Reshaping a two-helix minibinder for a DUF2384 protein

The starting design is a 65-residue minibinder that lays two helices against its target, a DUF2384 domain-containing protein from Flavobacteriaceae.

Target: MKSAPKSYPIATKLPDQVNEAAVLSYLSTETVTIFSLDTLREMALFNEAVIADWLNVNVKTLRNYKNKNTVIKDHVQEKIVLLLSLFKHGKQVFGDYKAFSTWLETNNFFFDNKAPVSFLTTFSGVLFTDDRLTALEYGDNV

Starting binder: SREELITNIENLEAELPFIFPLYAGVAEKLAETGSEEDSRRLRALRQERDINYRYIRQFEEELAQ

Structure prediction before any mutation:
């Protein structure tokens, strides 16, 4: 039997819902740190340029967050939590982060024939991606 | 355009390799558990597969014109 995937202690505290209210509730008691960002990089299996694009910062800014004394701006913290919650949900649906990341990179008819990864630059794009995960999980309720 | 229809079909077909393994995995789990949660999940995956096939058939019919 293969080794279990690396567990992420932060995952148990992450919101179960992918939305702004859940993110703000999380941030009322938890702090986003370099560990949160490193966890996102490990879950996502994407390079710094992609992560920086999702967070709407340049790569230099992203690298500066590796300094644990650097303050991460509130809107970047919110986006990091939102993305972590999306990847938690994607892992639940697909069973592992690699399968979810591969799906995110595959052109998709329902994403305007683009890869879902390109939608993660906005809150609404993340929410739409999560809606598609929910359809795979529970079906279309509308 | 024909190019757009071909792209649509290709991308709908590209989703199926993600759906089929999930369907197979949930079907196996349902056989073990008999749970309503697993049954609902299987129905959801069947619905997504059927939606993909319906779009593919529609676009293939348009190409044939």
């Amino acid at each position: 039997m293969k080794s279990a995937p690396k567990s992420y202690p932060i995952a148990t505290k992450l919101p179960d819902q992918v939305n702004e209210a859940a993110v703000l509730s999380y941030l009322s008691t938890e702090t986003v740190t370099i560990f949160s960002l490193d966890t996102l990089r490990e879950m996502a299996l994407f390079n710094e340029a992609v992560i920086a694009d999702w967070l709407n910062v340049n790569v230099k800014t992203l690298r500066n967050y590796k300094n644990k004394n650097t303050v991460i701006k509130d809107h970047v913290q919110e986006k990091i939590v939102l993305l972590l919650s999306l990847f938690k949900h994607g892992k639940q649906v697909f069973g592992d982060y690699k399968a979810f990341s591969t799906w995110l990179e595959t052109n998709n008819f329902f994403f305007d024939n683009k890869a879902p990864v390109s939608f993660l630059t906005t809150f609404s794009g993340v929410l739409f991606t999560d809606d598609r995960l929910t359809a795979l999980e529970y079906g279309d309720n509308v | 355009s024909r190019e757009e229809l071909i792209t649509n079909i290709e991308n709908l077909e590209a989703e199926l390799p993600f759906i089929f393994p999930l369907y197979a995995g949930v079907a196996e789990k349902l056989a073990e558990t008999g749970s309503e949660e697993d049954s609902r999940r299987l129905r959801a995956l069947r619905q997504e597969r059927d939606i993909n096939y319906r779009y593919i058939r529609q676009f293939e019919e348009e190409l044939a014109q």

From binder helix 1, F18 nestles among target F94, T102, W103 and T106, while N8, N11 and L12 follow the target loop bearing F109 and F110. Helix 2 runs along target R132 to Y138 and reaches the same loop with Y55 and F59. Every structure and every effect on binding described here is computed, not measured. Each variant is made from the baseline, the best design so far, and compared with it.

Claim: N11L, in helix 1, makes a better binder. Agree or disagree? Disagree; it is predicted to bind worse. Binder N11 lies against target N107, N108 and F109 and hydrogen-bonds to N113. Leucine cannot form that bond and also loses N108, while binder T7 parts from target N113. This loop seems to prefer a polar partner here.

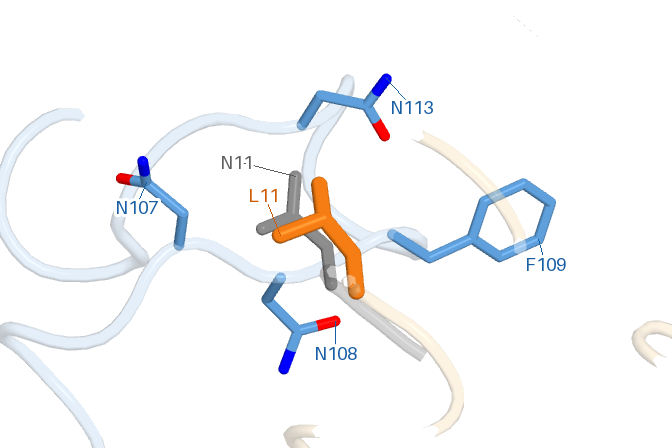
N11L beside target N107, N108, F109 and N113, with the old side chain gray, the new one orange and target residues blue. Only one of the repeated predictions is pictured each time, with dashes for its possible hydrogen bonds; a bond that most other predictions lack is treated as absent in the text.

What happens when helix 1 carries F18K? Predicted binding deteriorates sharply. The binder's phenylalanine sits among target F94, T102, W103 and T106, whereas the lysine variant cannot be placed reliably. Burying a charge in this aromatic pocket is probably costly.

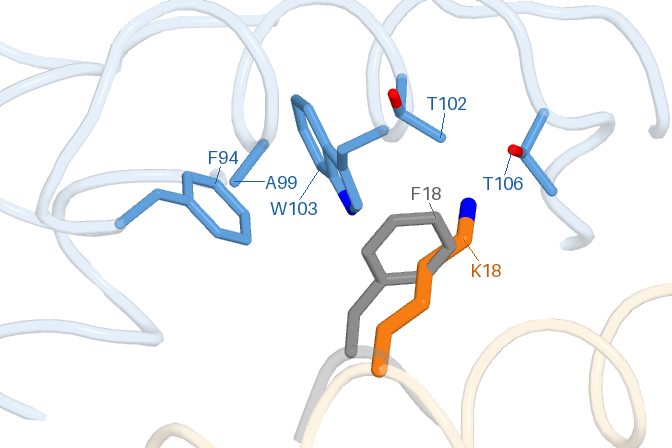
F18K laid onto the baseline pose, with target F94, A99, T102, W103 and T106.

Does I19Y, in helix 1, reduce affinity? Yes, computed affinity falls a long way. Binder I19 only grazes target L136. Tyrosine makes fuller contact with it, but binder N11 loses target N108. The larger ring may disturb how the helix sits, though these small shifts hardly explain so large a drop.

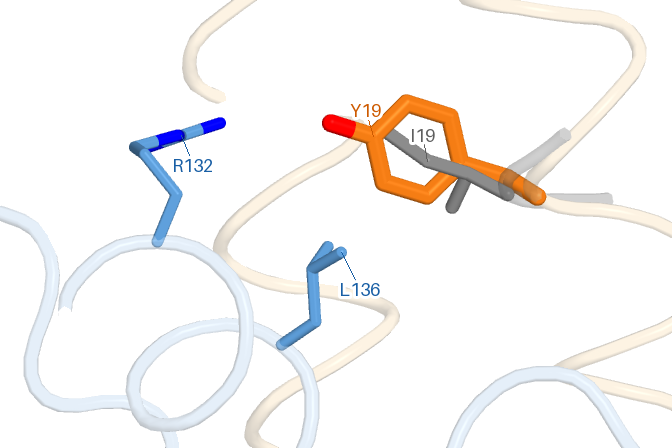
I19Y near target R132 and L136.

Do R40E, R41A and I51L, all in helix 2, affect binding? They seem to: modelled binding weakens greatly. In the baseline, binder R40 rests on target Y138, binder R41 hydrogen-bonds to the backbone of target V93 and L136, and binder I51 brushes target F110. The variant has no dependable pose. Losing the arginines is a plausible cause, but no mutation is tested alone.

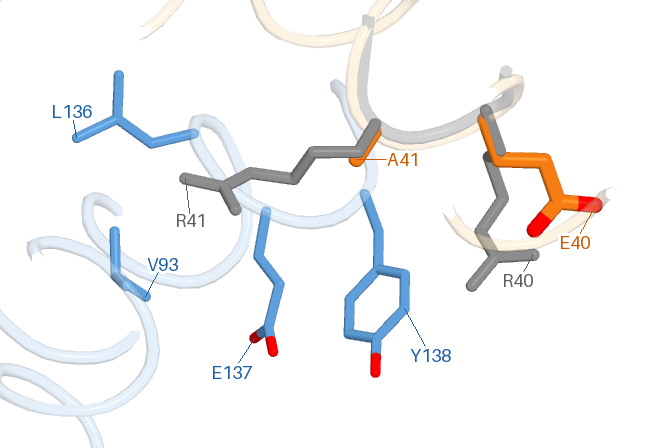
R41A and R40E laid onto the baseline pose, with target V93, L136, E137 and Y138.

Claim: A14T, E48Q and R54G together improve the binder. Agree or disagree? Disagree; predicted binding is about equal. In helix 1, T14 settles against target T106. In helix 2, Q48 turns a salt bridge with target R132 into a hydrogen bond, and binder Q47 gains a bond to the backbone of target D140. Binder position 54 makes no lasting contact either way. The effects may be small or may cancel, and none of these mutations is carried forward.

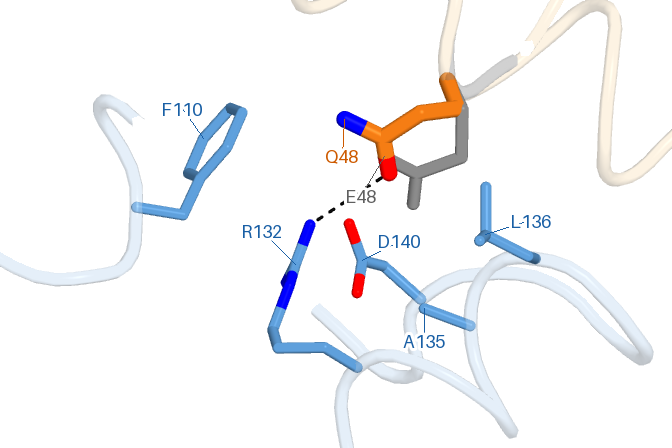
E48Q among target F110, R132, A135, L136 and D140.

What happens when the binder carries I19L, L45K and F59W? Binding is expected to deteriorate badly, and no trustworthy pose emerges. In the baseline, binder L45 and, more lightly, I19 touch target L136, while binder F59 meets target F109. A lysine facing the nonpolar L136 is a reasonable suspect, but its effect cannot be separated from the others.

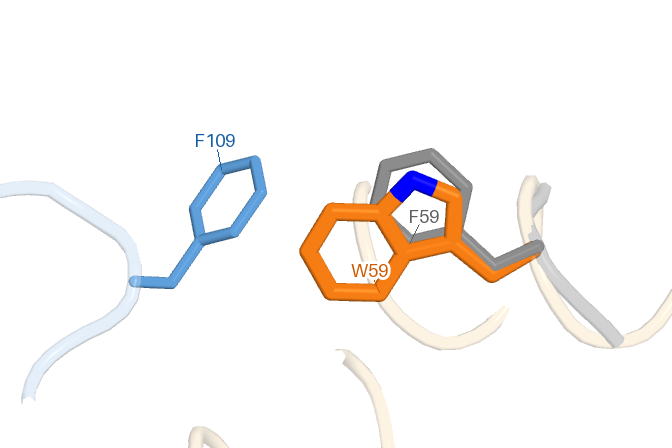
F59W laid onto the baseline pose, with target F109.

Does F59K, near the end of helix 2, reduce affinity? Yes, predicted affinity drops. Lysine still lies against target F109, as the phenylalanine does. A flexible, charged chain is presumably a poorer partner for that ring than another aromatic ring.

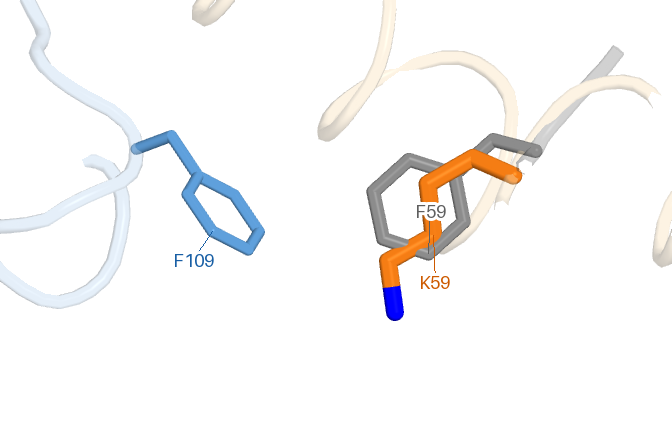
F59K beside target F109.

Do T7H, N8V and L12Y, in helix 1, affect binding? They appear to: computed binding is far weaker. The original residues hold the target loop at F109, F110 and N113, with a hydrogen bond from binder N8 to N113. The variant docks differently, with its V8 on target N56 and its Y12 at target T122 and F123. The new contacts apparently do not repay the loss of the loop, and no single mutation can be blamed.

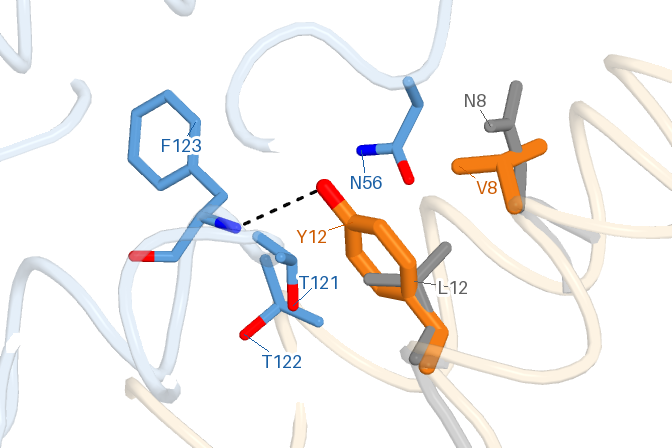
L12Y and N8V with the old binder laid onto the new pose, near target N56, T121, T122 and F123.

Claim: L22V, in helix 1, beats the baseline. Agree or disagree? Disagree; it is modelled to bind worse. Valine keeps leucine's contact with target F94, but binder R40 leaves target Y138. Being a carbon smaller, valine may fill the space beside F94 less well.

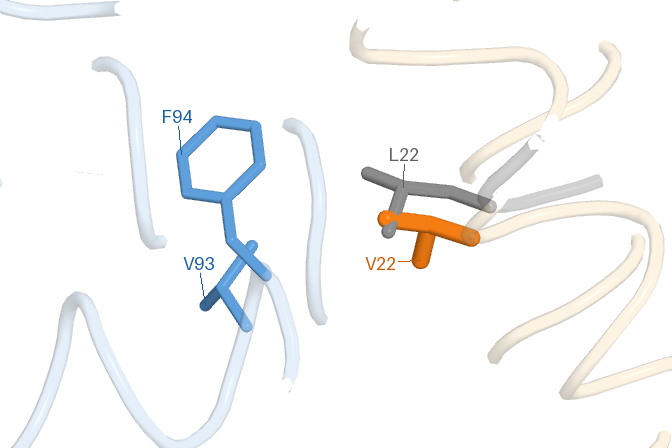
L22V beside target V93 and F94.

What happens with E15Q, L22I and N52H together? Predicted binding improves, and this variant becomes the baseline. In helix 1, Q15 keeps glutamate's hydrogen bonds to target W103 and N108 and fits more closely against N108, while I22 stays on target F94. In helix 2, H52 leans on target F110, which asparagine scarcely reaches. Fuller packing may explain the gain, but the credit belongs to the set.

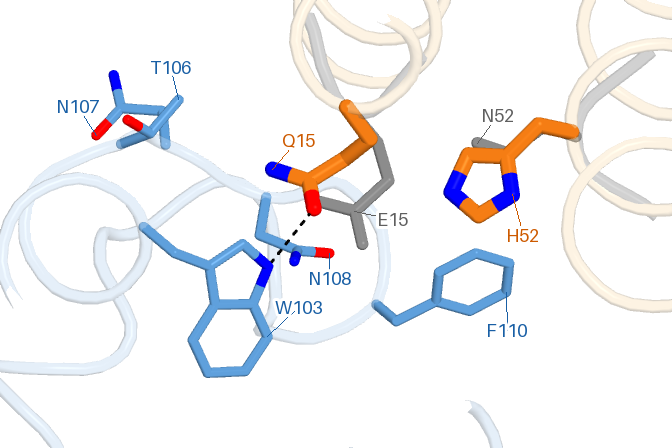
E15Q and N52H with target W103, T106, N107, N108 and F110.

Does combining N8Q, F18L and R41Y reduce affinity? Yes, modelled affinity falls steeply. Binder Q8 lacks the hydrogen bond to target N113, and binder L18 keeps target W103 and T106 but loses F94 and T102. At binder position 41, the hydrogen bond moves from the backbone of target E137 to that of V93. An underfilled pocket around L18 may contribute, although the mutations are not separated.

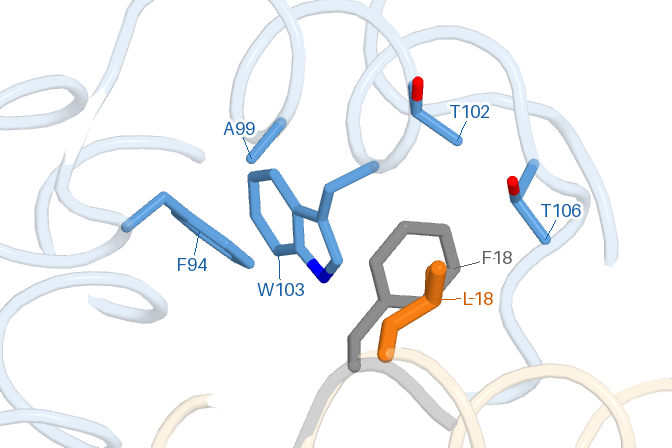
F18L among target F94, A99, T102, W103 and T106.

Does E48D, in helix 2, affect binding? It doesn't appear to: the prediction is about level, so E48 stays. Aspartate retains the salt bridge to target R132 and the contact with L136, and no longer sits close to the like charge of target D140. Easing that repulsion by shortening the acid seems to bring no net benefit.

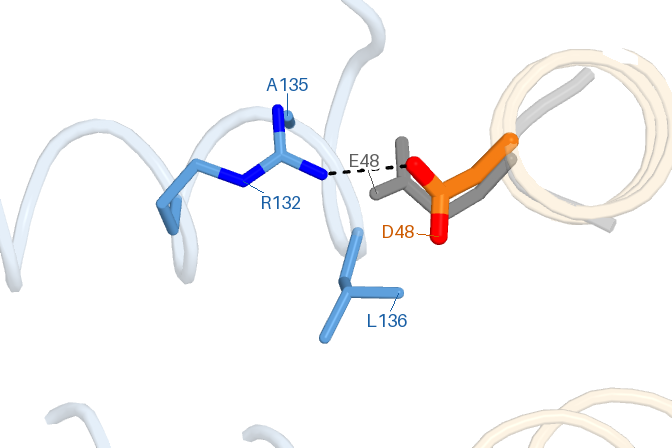
E48D near target R132, A135 and L136.

Claim: I22T, in helix 1, gives a better binder. Agree or disagree? Disagree; it is expected to bind far worse. Isoleucine presses on target F94, while threonine only skims V93 and F94. A new bond from binder R41 to the backbone of target V93 does not make up for it. Together with L22V, this suggests that position 22 needs both nonpolar character and enough bulk.

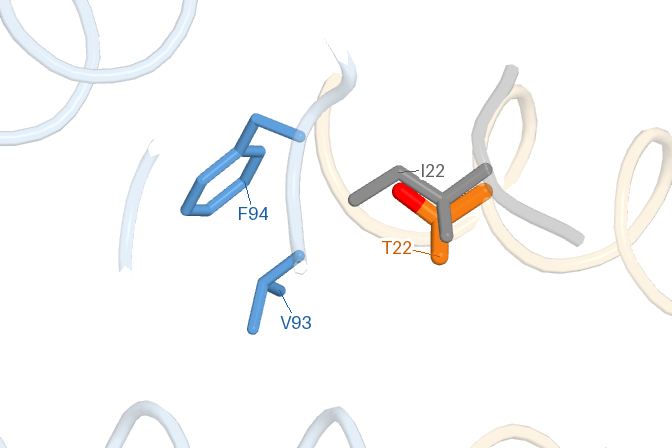
I22T beside target V93 and F94.

What happens when helix 2 carries A44T? Computed binding deteriorates. Alanine sits against target Y138; threonine keeps that contact, hydrogen-bonds to the Y138 backbone and reaches target G139. The contacts do not explain the loss, though a branched side chain may be cramped here.

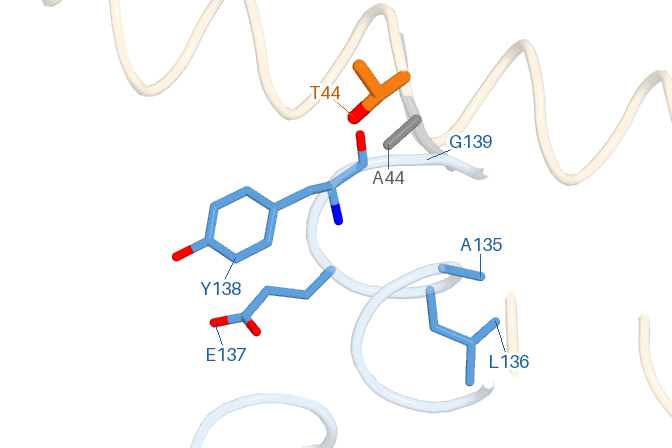
A44T with target A135, L136, E137, Y138 and G139.

Does Q15M, in helix 1, reduce affinity? No, predicted affinity stays much as it is, and Q15 remains. Methionine gives up the hydrogen bonds to target W103 and N108 but lies against both, and against T106. Nonpolar packing apparently can stand in for polar bonding at this position.

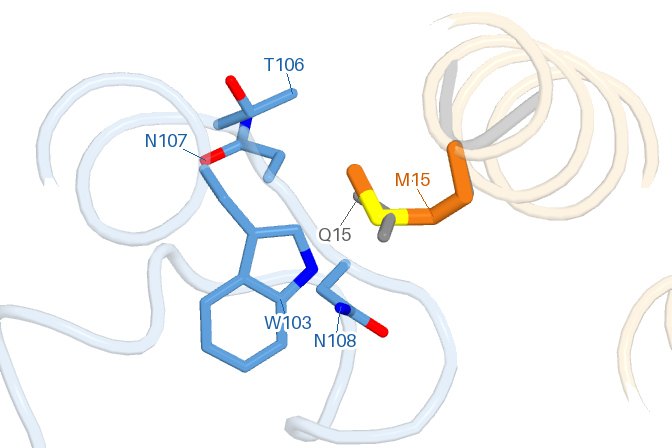
Q15M among target W103, T106, N107 and N108.

Does L12F, in helix 1, affect binding? It seems to: modelled binding weakens. Phenylalanine touches target F109 and F110 just as leucine does, but binder Q15, H52 and Y55 lose their packing against target N108, F110 and F109, respectively. The bigger ring probably pushes the surrounding surfaces apart.

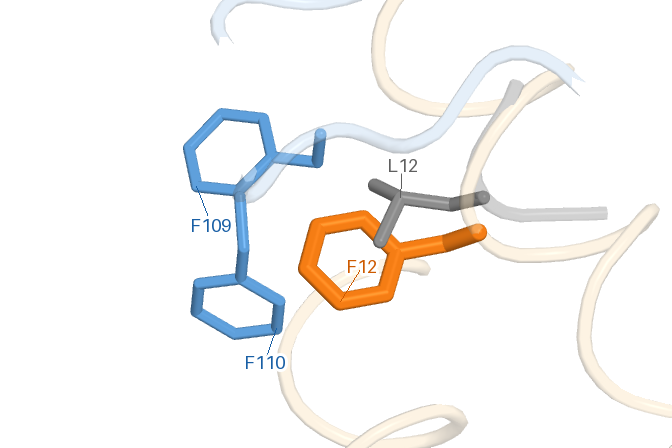
L12F beside target F109 and F110.

Claim: L12R, at the same position, improves on the baseline. Agree or disagree? Disagree; it is predicted to bind much worse. Arginine keeps target F109 but loses F110, and binder N8, N11 and A44 shed contacts too, although others form elsewhere. A long, charged side chain looks ill suited to this aromatic patch.

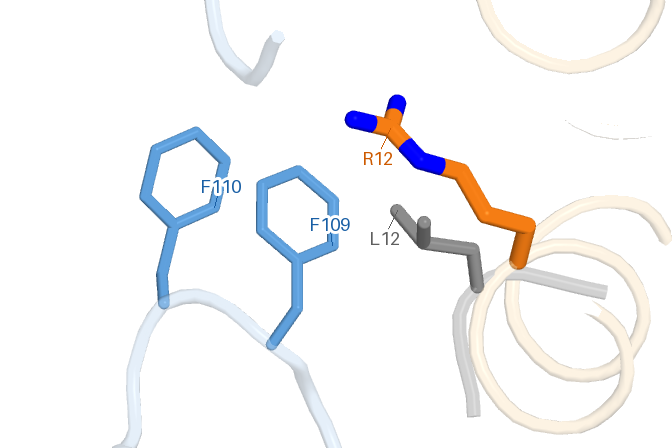
L12R beside target F109 and F110.

What happens when helix 2 receives E48Q alone? Computed binding improves, and the mutation joins the baseline. Binder E48 forms a salt bridge with target R132 but lies near the negative D140. Neutral glutamine gives up the bridge, hydrogen-bonds to D140 and rests on target A135 and L136. Binder R40, A44 and Q47 also gain contacts along target E137 to G139. Since E48D brings no gain, bonding to D140 probably matters more than merely avoiding it. The earlier, level result with E48Q involves other mutations and another baseline, and there the glutamine bonds to R132 instead.

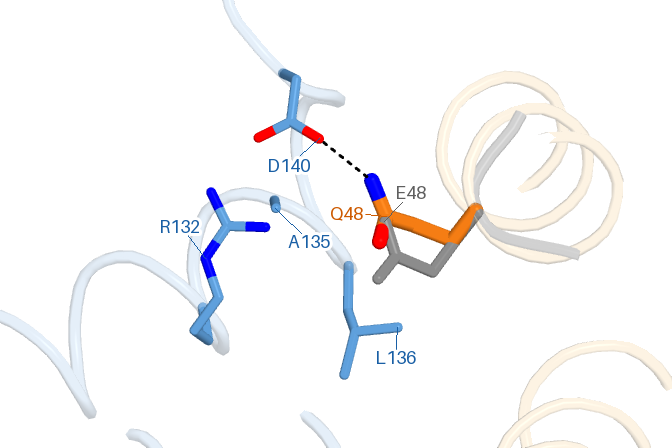
E48Q among target R132, A135, L136 and D140.

Does combining L12Y, A14Y and L45N reduce affinity? Yes, expected affinity drops heavily, and the binder finds no convincing placement. In the baseline, binder L12 covers target F109 and F110, binder A14 just reaches target T106, and binder L45 meets target L136. Crowding on helix 1 and lost nonpolar contact on helix 2 could both contribute.

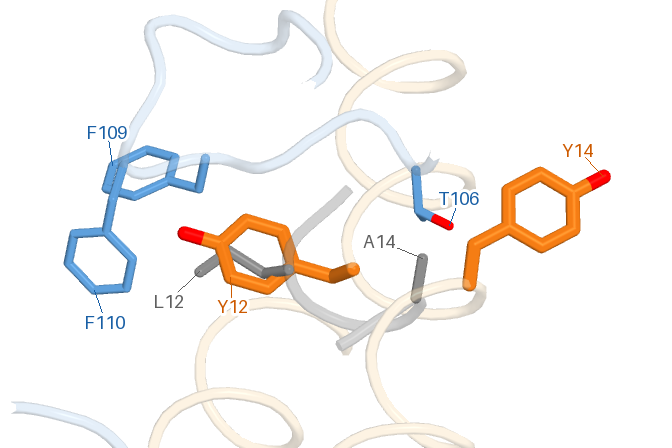
L12Y and A14Y laid onto the baseline pose, with target T106, F109 and F110.

The best design overall carries E15Q, L22I, E48Q and N52H. It is predicted to bind far better than the starting design, and its interface is modelled with confidence.

Final binder: SREELITNIENLEAQLPFIFPIYAGVAEKLAETGSEEDSRRLRALRQQRDIHYRYIRQFEEELAQ

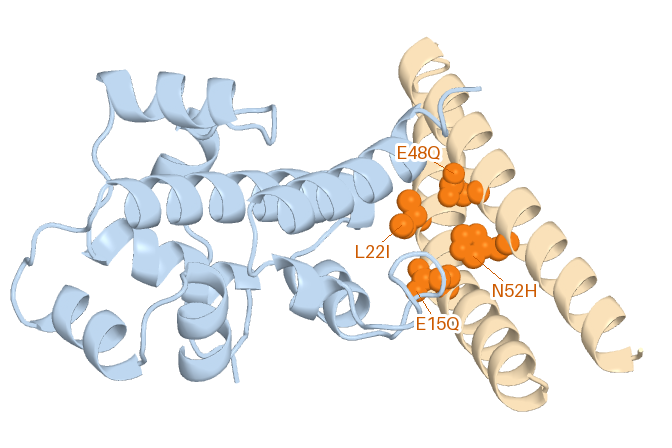
The whole final complex, with the target pale blue, the binder pale orange and the side chains that differ from the start as orange spheres.

What, then, does this target want from a binder? On helix 1, the predictions favor well-fitted nonpolar side chains: F18 in the pocket by target F94 and W103, isoleucine or leucine at 22 against F94, and L12 on target F109 and F110. Beside them, they favor binder N11 bonding to target N113, while position 15 accepts glutamine or methionine. On helix 2, they favor a small A44, an aromatic F59 and a neutral Q48 that can bond to target D140. Binder R40, R41, L45 and H52 belong to the favored interface too, though none is tested alone. The predictions argue against positive charges at binder positions 12, 18 and 59, aromatic bulk at 12 and 19, and smaller or polar residues at 22.